# Reading a minibinder's interface with a FLYWCH-type domain

The target is a FLYWCH-type domain-containing protein from butterflies (Papilionoidea), and the sequence here may be just one domain of it. The binder is a helical miniprotein of 68 residues.

Target: MNDDGEANFIPTRKGSMLLVHNGYAFRLKNKLAYGKKQWYCTSRMKTGCHVDVTTVIHRHQNIVNRVRNTHNHPPPGFYRRTDGSFKIV

Starting binder: MKEEVLKKFSREKVSKLMLYAYDGDMDEPDDIIEFYAMLGAMSEEKFDAVYADAEKWYNETQARKAAQ

Computed backbone of the complex, before any changes:
């Protein structure tokens, strides 16, 4: 098992999942064929950050397949609420 | 701020930007406040560039859904 390639996720209060990669958070923006998904940095509008992550399904797991571009902002803060959901600060 | 943003930009465009930014995943009232504050601080040039990006994403997303 190689969990270096495995995608990490945190839940939001509304029940959706954000992808976490290298301390940055990403929202799902495109569902592609065969379980491939494209995720945009949550700071895309705020800072013009165009980093995206592509995940694929492999052996029933989401695997980080590709990361494009470089962040133009520092990693955000993550605050875990008592109900287990996360807020990006 | 929401009233000011909606007067300055159309409701349709702002709604599309909200889908682009959050896709319905606004967690808290302060997310809504932050969203409108961000838009209210934008120049028209910045808004137009951001909206063009959002419109492209929206159109591609709708085309993809229609093909499914």
């Amino acid at each position: 098992m190689n969990d270096d390639g495995e995608a990490n996720f945190i839940p939001t209060r509304k029940g959706s999942m954000l992808l976490v990669h290298n301390g940055y958070a990403f929202r799902l923006k495109n569902k592609l064929a065969y379980g491939k998904k494209q995720w945009y940095c949550t700071s895309r509008m705020k800072t013009g950050c165009h980093v995206d992550v592509t995940t694929v399904i492999h052996r029933h797991q989401n695997i980080v397949n590709r990361v494009r571009n470089t962040h133009n902002h520092p990693p955000p803060g993550f605050y875990r609420r008592t109900d287990g959901s996360f807020k990006i600060v | 701020m929401k009233e000011e943003v909606l007067k300055k930009f159309s409701r349709e465009k702002v709604s599309k930007l909200m889908l682009y930014a959050y896709d319905g995943d606004m967690d808290e009232p302060d997310d809504i406040i932050e969203f409108y504050a961000m838009l209210g601080a934008m120049s028209e040039e910045k808004f137009d560039a951001v909206y063009a990006d959002a419109e492209k994403w929206y159109n591609e997303t709708q085309a993809r859904k229609a093909a499914q």

The site on the target is rich in positive charge. It includes strand residues R27 to L32, Y40, R81 and K87, loop residues R13 and K14, and a helical stretch from R44 to T47 that carries the nonpolar M45.

Every structure and outcome here is a computer prediction, with nothing measured in a lab. Each mutant is built from the best design so far, called the reference, and compared with it.

## E28->K

The binder's loop residue E28 forms salt bridges with target R13 and R81. What happens when its charge is reversed? The mutant ranks far lower and has no reliable pose. Lysine probably turns two attractions into repulsions.

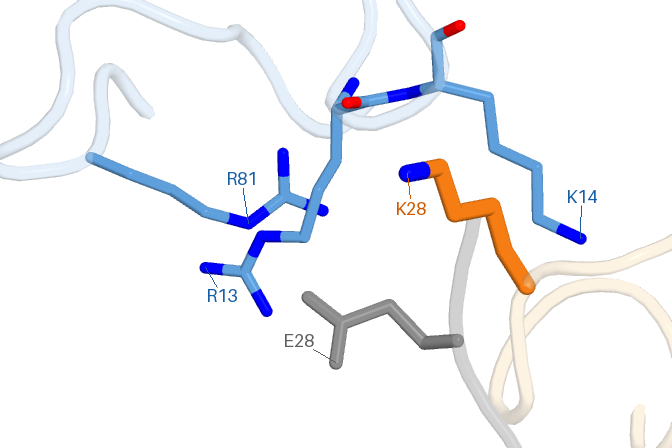
E28->K overlaid on the reference pose near target R13, K14 and R81, with the old side chain gray, the new one orange and target residues blue. The close-ups each come from a single predicted structure, whose polar contacts are dashed; a bond that most other predictions lack is treated as absent in the text.

## L19->K

In the binder's helix 2, L19 makes a backbone hydrogen bond to target K29. What does lysine do here? Predicted binding becomes much weaker, and docking is uncertain. Lysine has the same backbone, so that contact does not explain the result; leucine may support the binder's own fold.

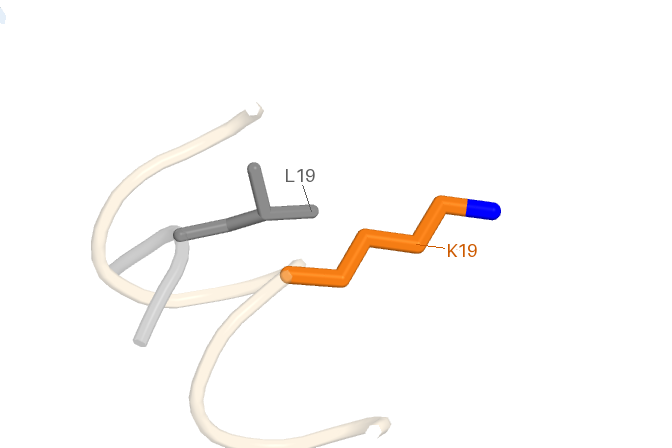
L19->K overlaid on the reference pose, with no target residue near enough to draw.

## R64->E

R64, in the binder's helix 4, hydrogen-bonds to target N30 and lies against N30 and L32. How does glutamate compare? It gives a far poorer predicted binder, with no dependable placement. Although the site is positive overall, these neighbors are uncharged and probably suit arginine's reach and hydrogen-bond donors.

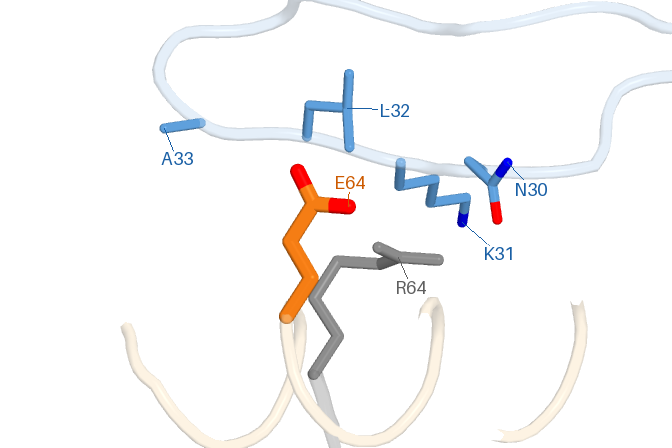
R64->E overlaid on the reference pose beside target N30, K31 and L32.

## D27->Y

The binder's loop residue D27 pairs with target R81. What comes of trading this salt bridge for an aromatic ring? The modelled interaction gets stronger, and the mutant becomes the reference.

Y27 only grazes target K14, but contacts shift elsewhere. Binder Y20 gains packing on target K29, binder E34 pairs with target K87, and binder K46 hydrogen-bonds to the backbone of the target's own K46. Lost are binder L19's backbone bond to target K29, Y20's packing on target R44, and binder D25's hydrogen bond to target T12. The gain may owe more to this resettling than to the ring.

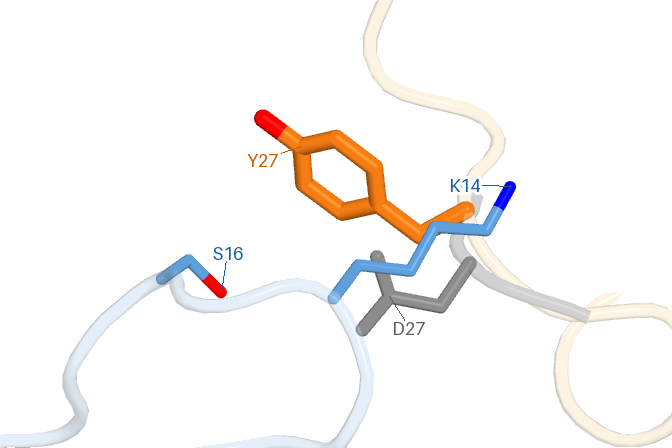
D27->Y near target K14 and S16, with the old binder overlaid on the new pose.

## K46->R

Binder K46, in helix 4, hydrogen-bonds to the backbone of target K46. Does it matter which basic residue sits here? With arginine the ranking is about level, and the reference stays. R46 bonds to the backbone of target M45 instead, apparently an even exchange.

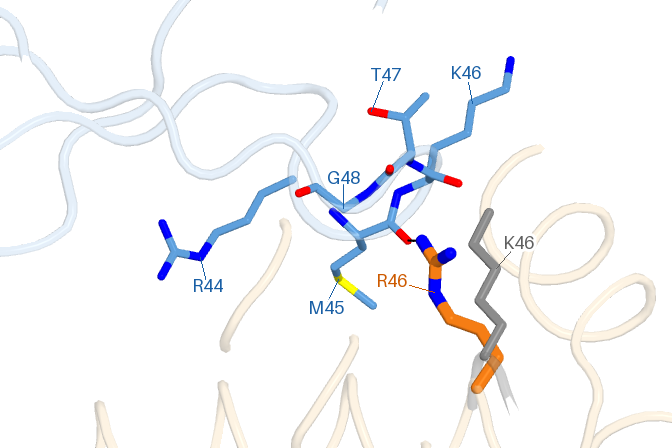
Binder K46->R beside the target stretch from R44 to G48.

## Y20->E

Y20, in the binder's helix 2, makes a backbone hydrogen bond to target K29, packs against K29, Y40 and M45, and hydrogen-bonds to R44. What would an acid do among these residues? The mutant is predicted to bind far worse, and the model cannot place it with confidence. Glutamate might pair with a basic neighbor, but probably cannot replace the ring's broad packing surface.

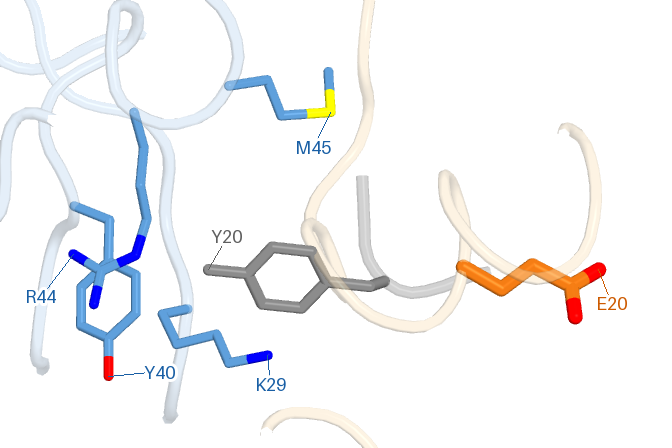
Y20->E among target K29, Y40, R44 and M45.

## F35->W

From the binder's helix 3, F35 just brushes target M45. What does a larger ring bring? It is predicted to weaken binding sharply, leaving no trustworthy pose. So light a contact explains little, though tryptophan may crowd the binder's core or the space around M45.

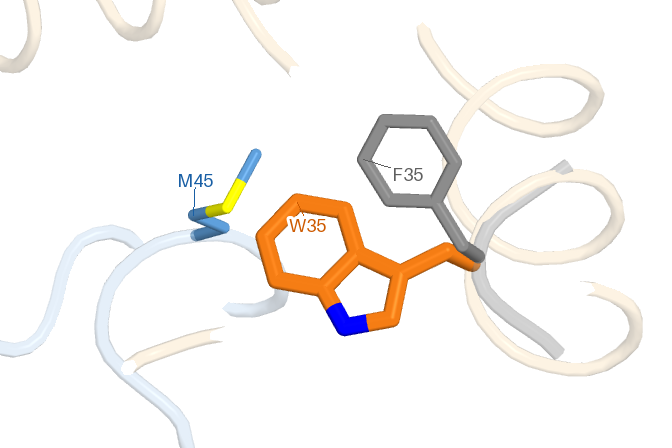
F35->W overlaid on the reference pose near target M45.

## A21->K

The binder's A21, in helix 2, now only skims target R27 and M45. How does lysine fare there? This mutant is a better predicted binder and takes over as the reference. K21 makes a backbone hydrogen bond to target R27 and rests against M45. The hydrocarbon part of its long side chain likely covers methionine surface beyond alanine's reach.

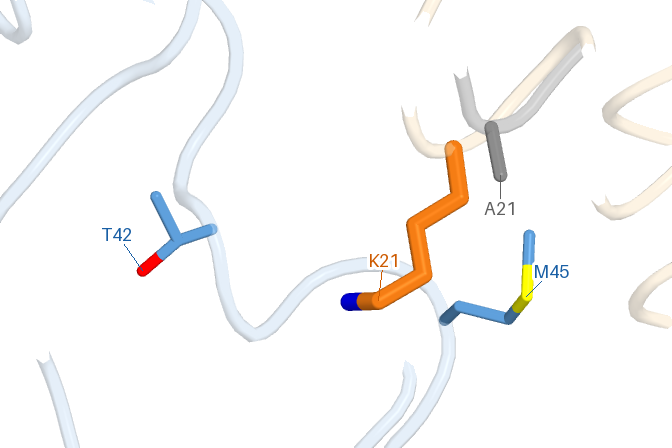
A21->K next to target T42 and M45.

## K46->R alongside K21

With K21 in place, what does arginine make of binder K46's bond to the target K46 backbone? Predicted binding is essentially unchanged, so lysine stays. R46 again bonds to the backbone of target M45, and binder D25 picks up packing on target K14, to no evident benefit.

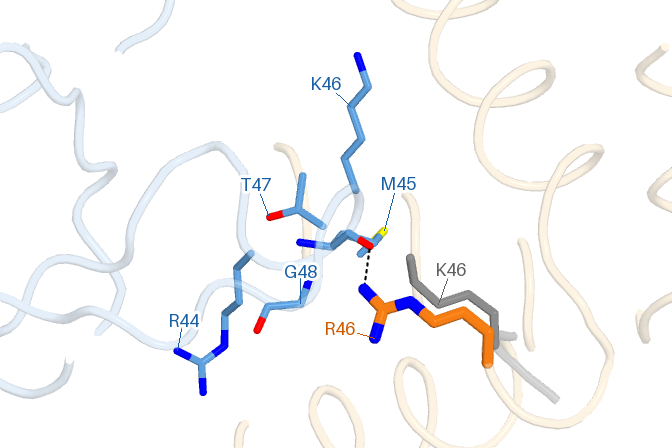
Binder K46->R with target R44, M45, K46, T47 and G48.

## K46->Q

And what if neutral glutamine replaces that same lysine and its bond to the target backbone? The mutant ranks about the same, and the reference stands. Q46 holds no lasting contact with the target, which suggests that neither the bond nor the charge contributes much.

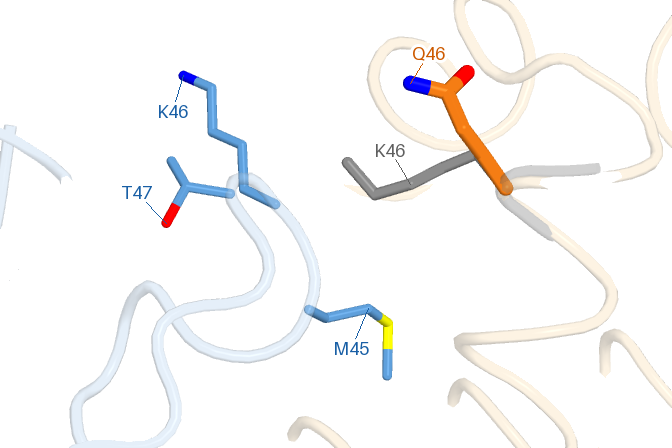
Binder K46->Q near target M45, K46 and T47.

## V50->A

V50, in the binder's helix 4, packs against target M45. What follows from trimming it to alanine? The mutant ranks higher and is the new reference. A50 hardly reaches M45, and binder M26 loses its packing on target K14. The contacts do not account for the gain; alanine may favor the helix or ease crowding around M45.

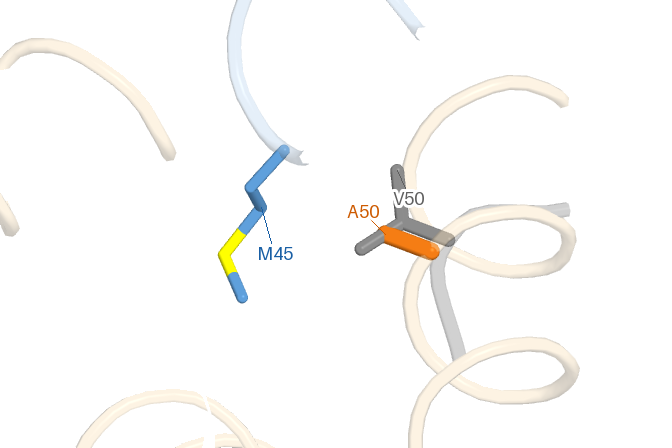
V50->A beside target M45.

## Y22->F

The binder's Y22, in helix 2, makes only glancing contact with target R27. What is the effect of removing its hydroxyl? The modelled interaction gets much weaker. F22 has no persistent target contact, and the salt bridge from binder D30 to target K87 disappears. The hydroxyl may help position this part of the binder, though the contacts do not show how.

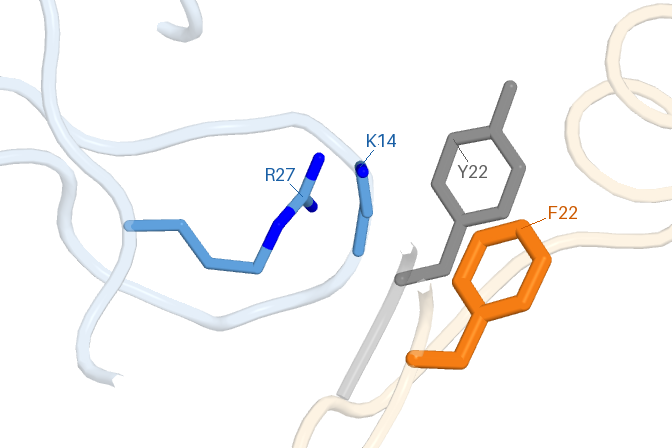
Y22->F near target K14 and R27.

## L17->Q

L17, also in the binder's helix 2, leans on target M45. How does a polar side chain of similar size perform? Glutamine makes a much poorer predicted binder, without a convincing pose. Its amide is probably costly to bury against methionine.

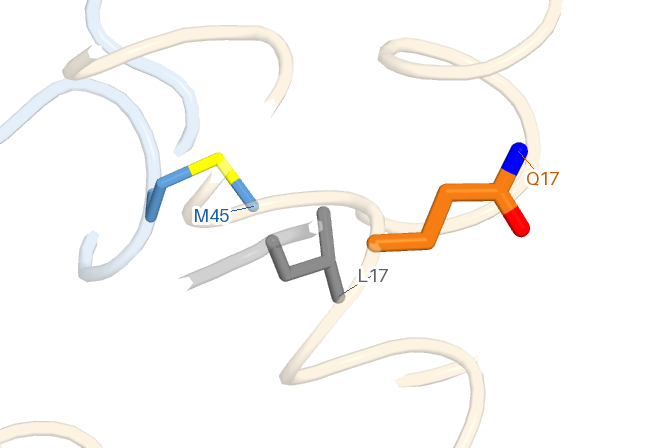
L17->Q next to target M45.

## K21->G

Binder K21 packs on target M45 and makes a backbone hydrogen bond to R27. What happens with no side chain at all? The ranking falls steeply, and no clear docking emerges. Glycine gives up the packing and may also loosen helix 2, which both alanine and lysine would support.

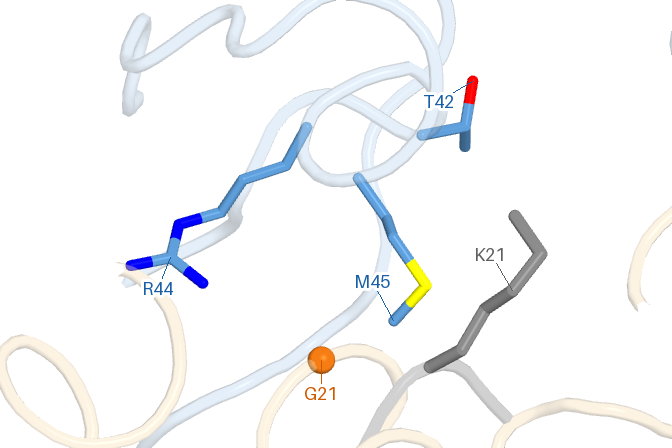
K21->G near target T42, R44 and M45.

## Y27->D

The binder's Y27 lightly touches target K14. What does restoring the original aspartate do now? Predicted binding stays roughly level, and the reference keeps tyrosine. D27 lies against target R13 and K14. Tyrosine's earlier advantage therefore seems to depend on context, fading once K21 and A50 are present.

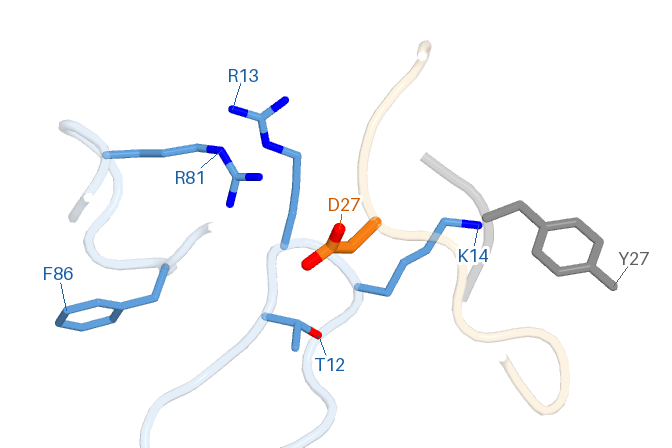
Y27->D near target R13, K14 and R81, with the old binder overlaid on the new pose.

## D53->V

D53, in the binder's helix 4, forms a salt bridge with target R44. What does valine make of this spot? The mutant is predicted to bind much worse, and its placement is unresolved. Valine likely leaves R44 without a charge partner, and it is also a modest helix former.

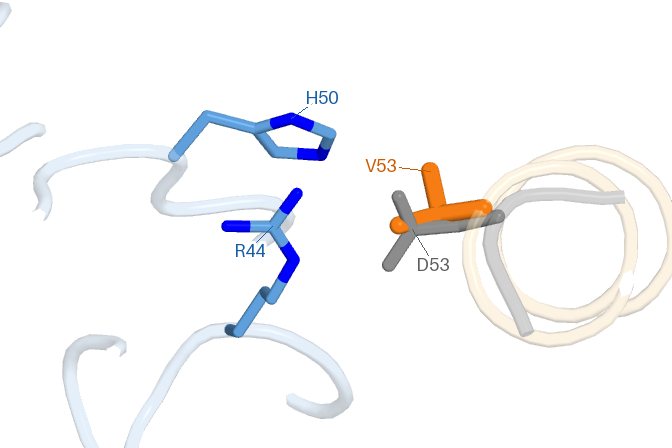
D53->V overlaid on the reference pose near target R44 and H50.

## V14->Y

V14, in the binder's helix 2, has no consistent contact with the target. What happens when it grows into tyrosine? The mutant ranks far lower, with no credible pose. Interface contacts offer no explanation, but the bulky ring may disturb packing within the binder.

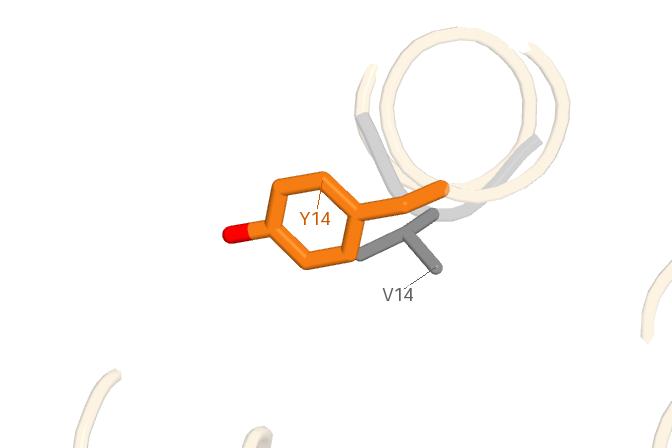
V14->Y overlaid on the reference pose, with no target residue close enough to show.

## W57->E

The binder's W57, in helix 4, hydrogen-bonds to target N30 and the K29 backbone, and packs against K29 and Y40. How does glutamate do beside that lysine? It is predicted to weaken binding greatly, and the docking becomes unreliable. A possible charge pair seems a poor substitute for tryptophan's flat surface and hydrogen-bond donor.

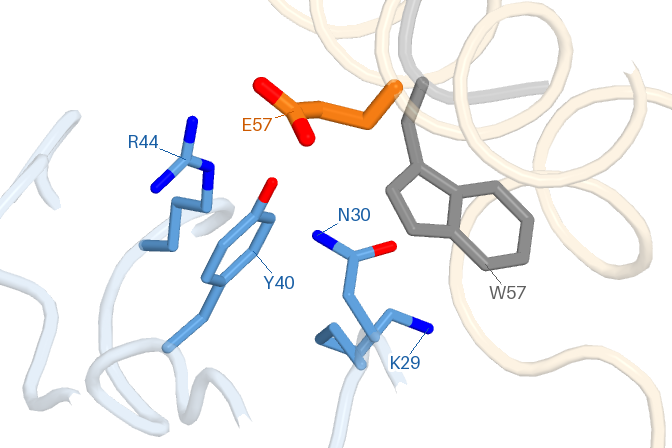
W57->E overlaid on the reference pose among target K29, N30, Y40 and R44.

## What this target wants from a binder

The best design carries D27->Y, A21->K and V50->A. It ranks far higher than the start, and its interface is predicted with confidence.

Final binder: MKEEVLKKFSREKVSKLMLYKYDGDMYEPDDIIEFYAMLGAMSEEKFDAAYADAEKWYNETQARKAAQ

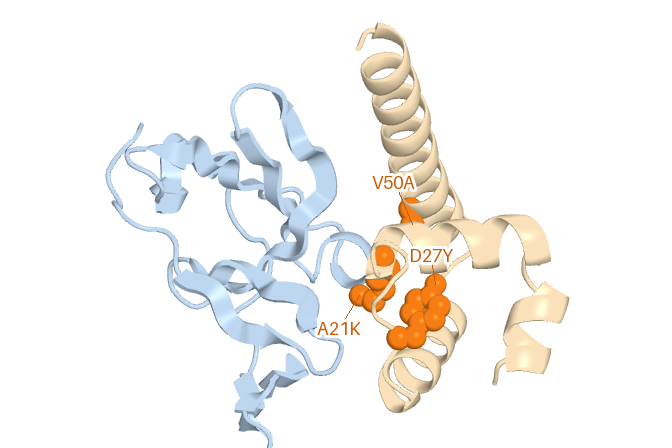
The final complex, with the target pale blue, the binder pale orange and the side chains that differ from the start as orange spheres.

The predictions favor aromatic residues at binder positions 20 and 57, both packing on target K29 and Y40 while making hydrogen bonds. Target M45 is best met by nonpolar surface, supplied by binder L17, Y20, the stem of K21, M38 and M42, with a small residue at position 50.

They also favor acids that face particular basic residues: binder E28 at target R81 and R13, and binder D53 at target R44. Binder D30 and E34 pair with target K87, though neither is tested by substitution. Binder R64 suits the uncharged target N30 and L32, whereas binder positions 27 and 46 tolerate the alternatives tried in the later designs.

The predictions argue against adding acids simply because the target is positive, since glutamate ranks far lower at binder positions 20, 57 and 64. They also disfavor lysine at 28, valine at 53, glutamine at 17 and glycine at 21. Finally, binder V14, L19, Y22 and F35 are best left as they are: they touch the target little or not at all, yet the substitution tried at each sharply weakens predicted binding.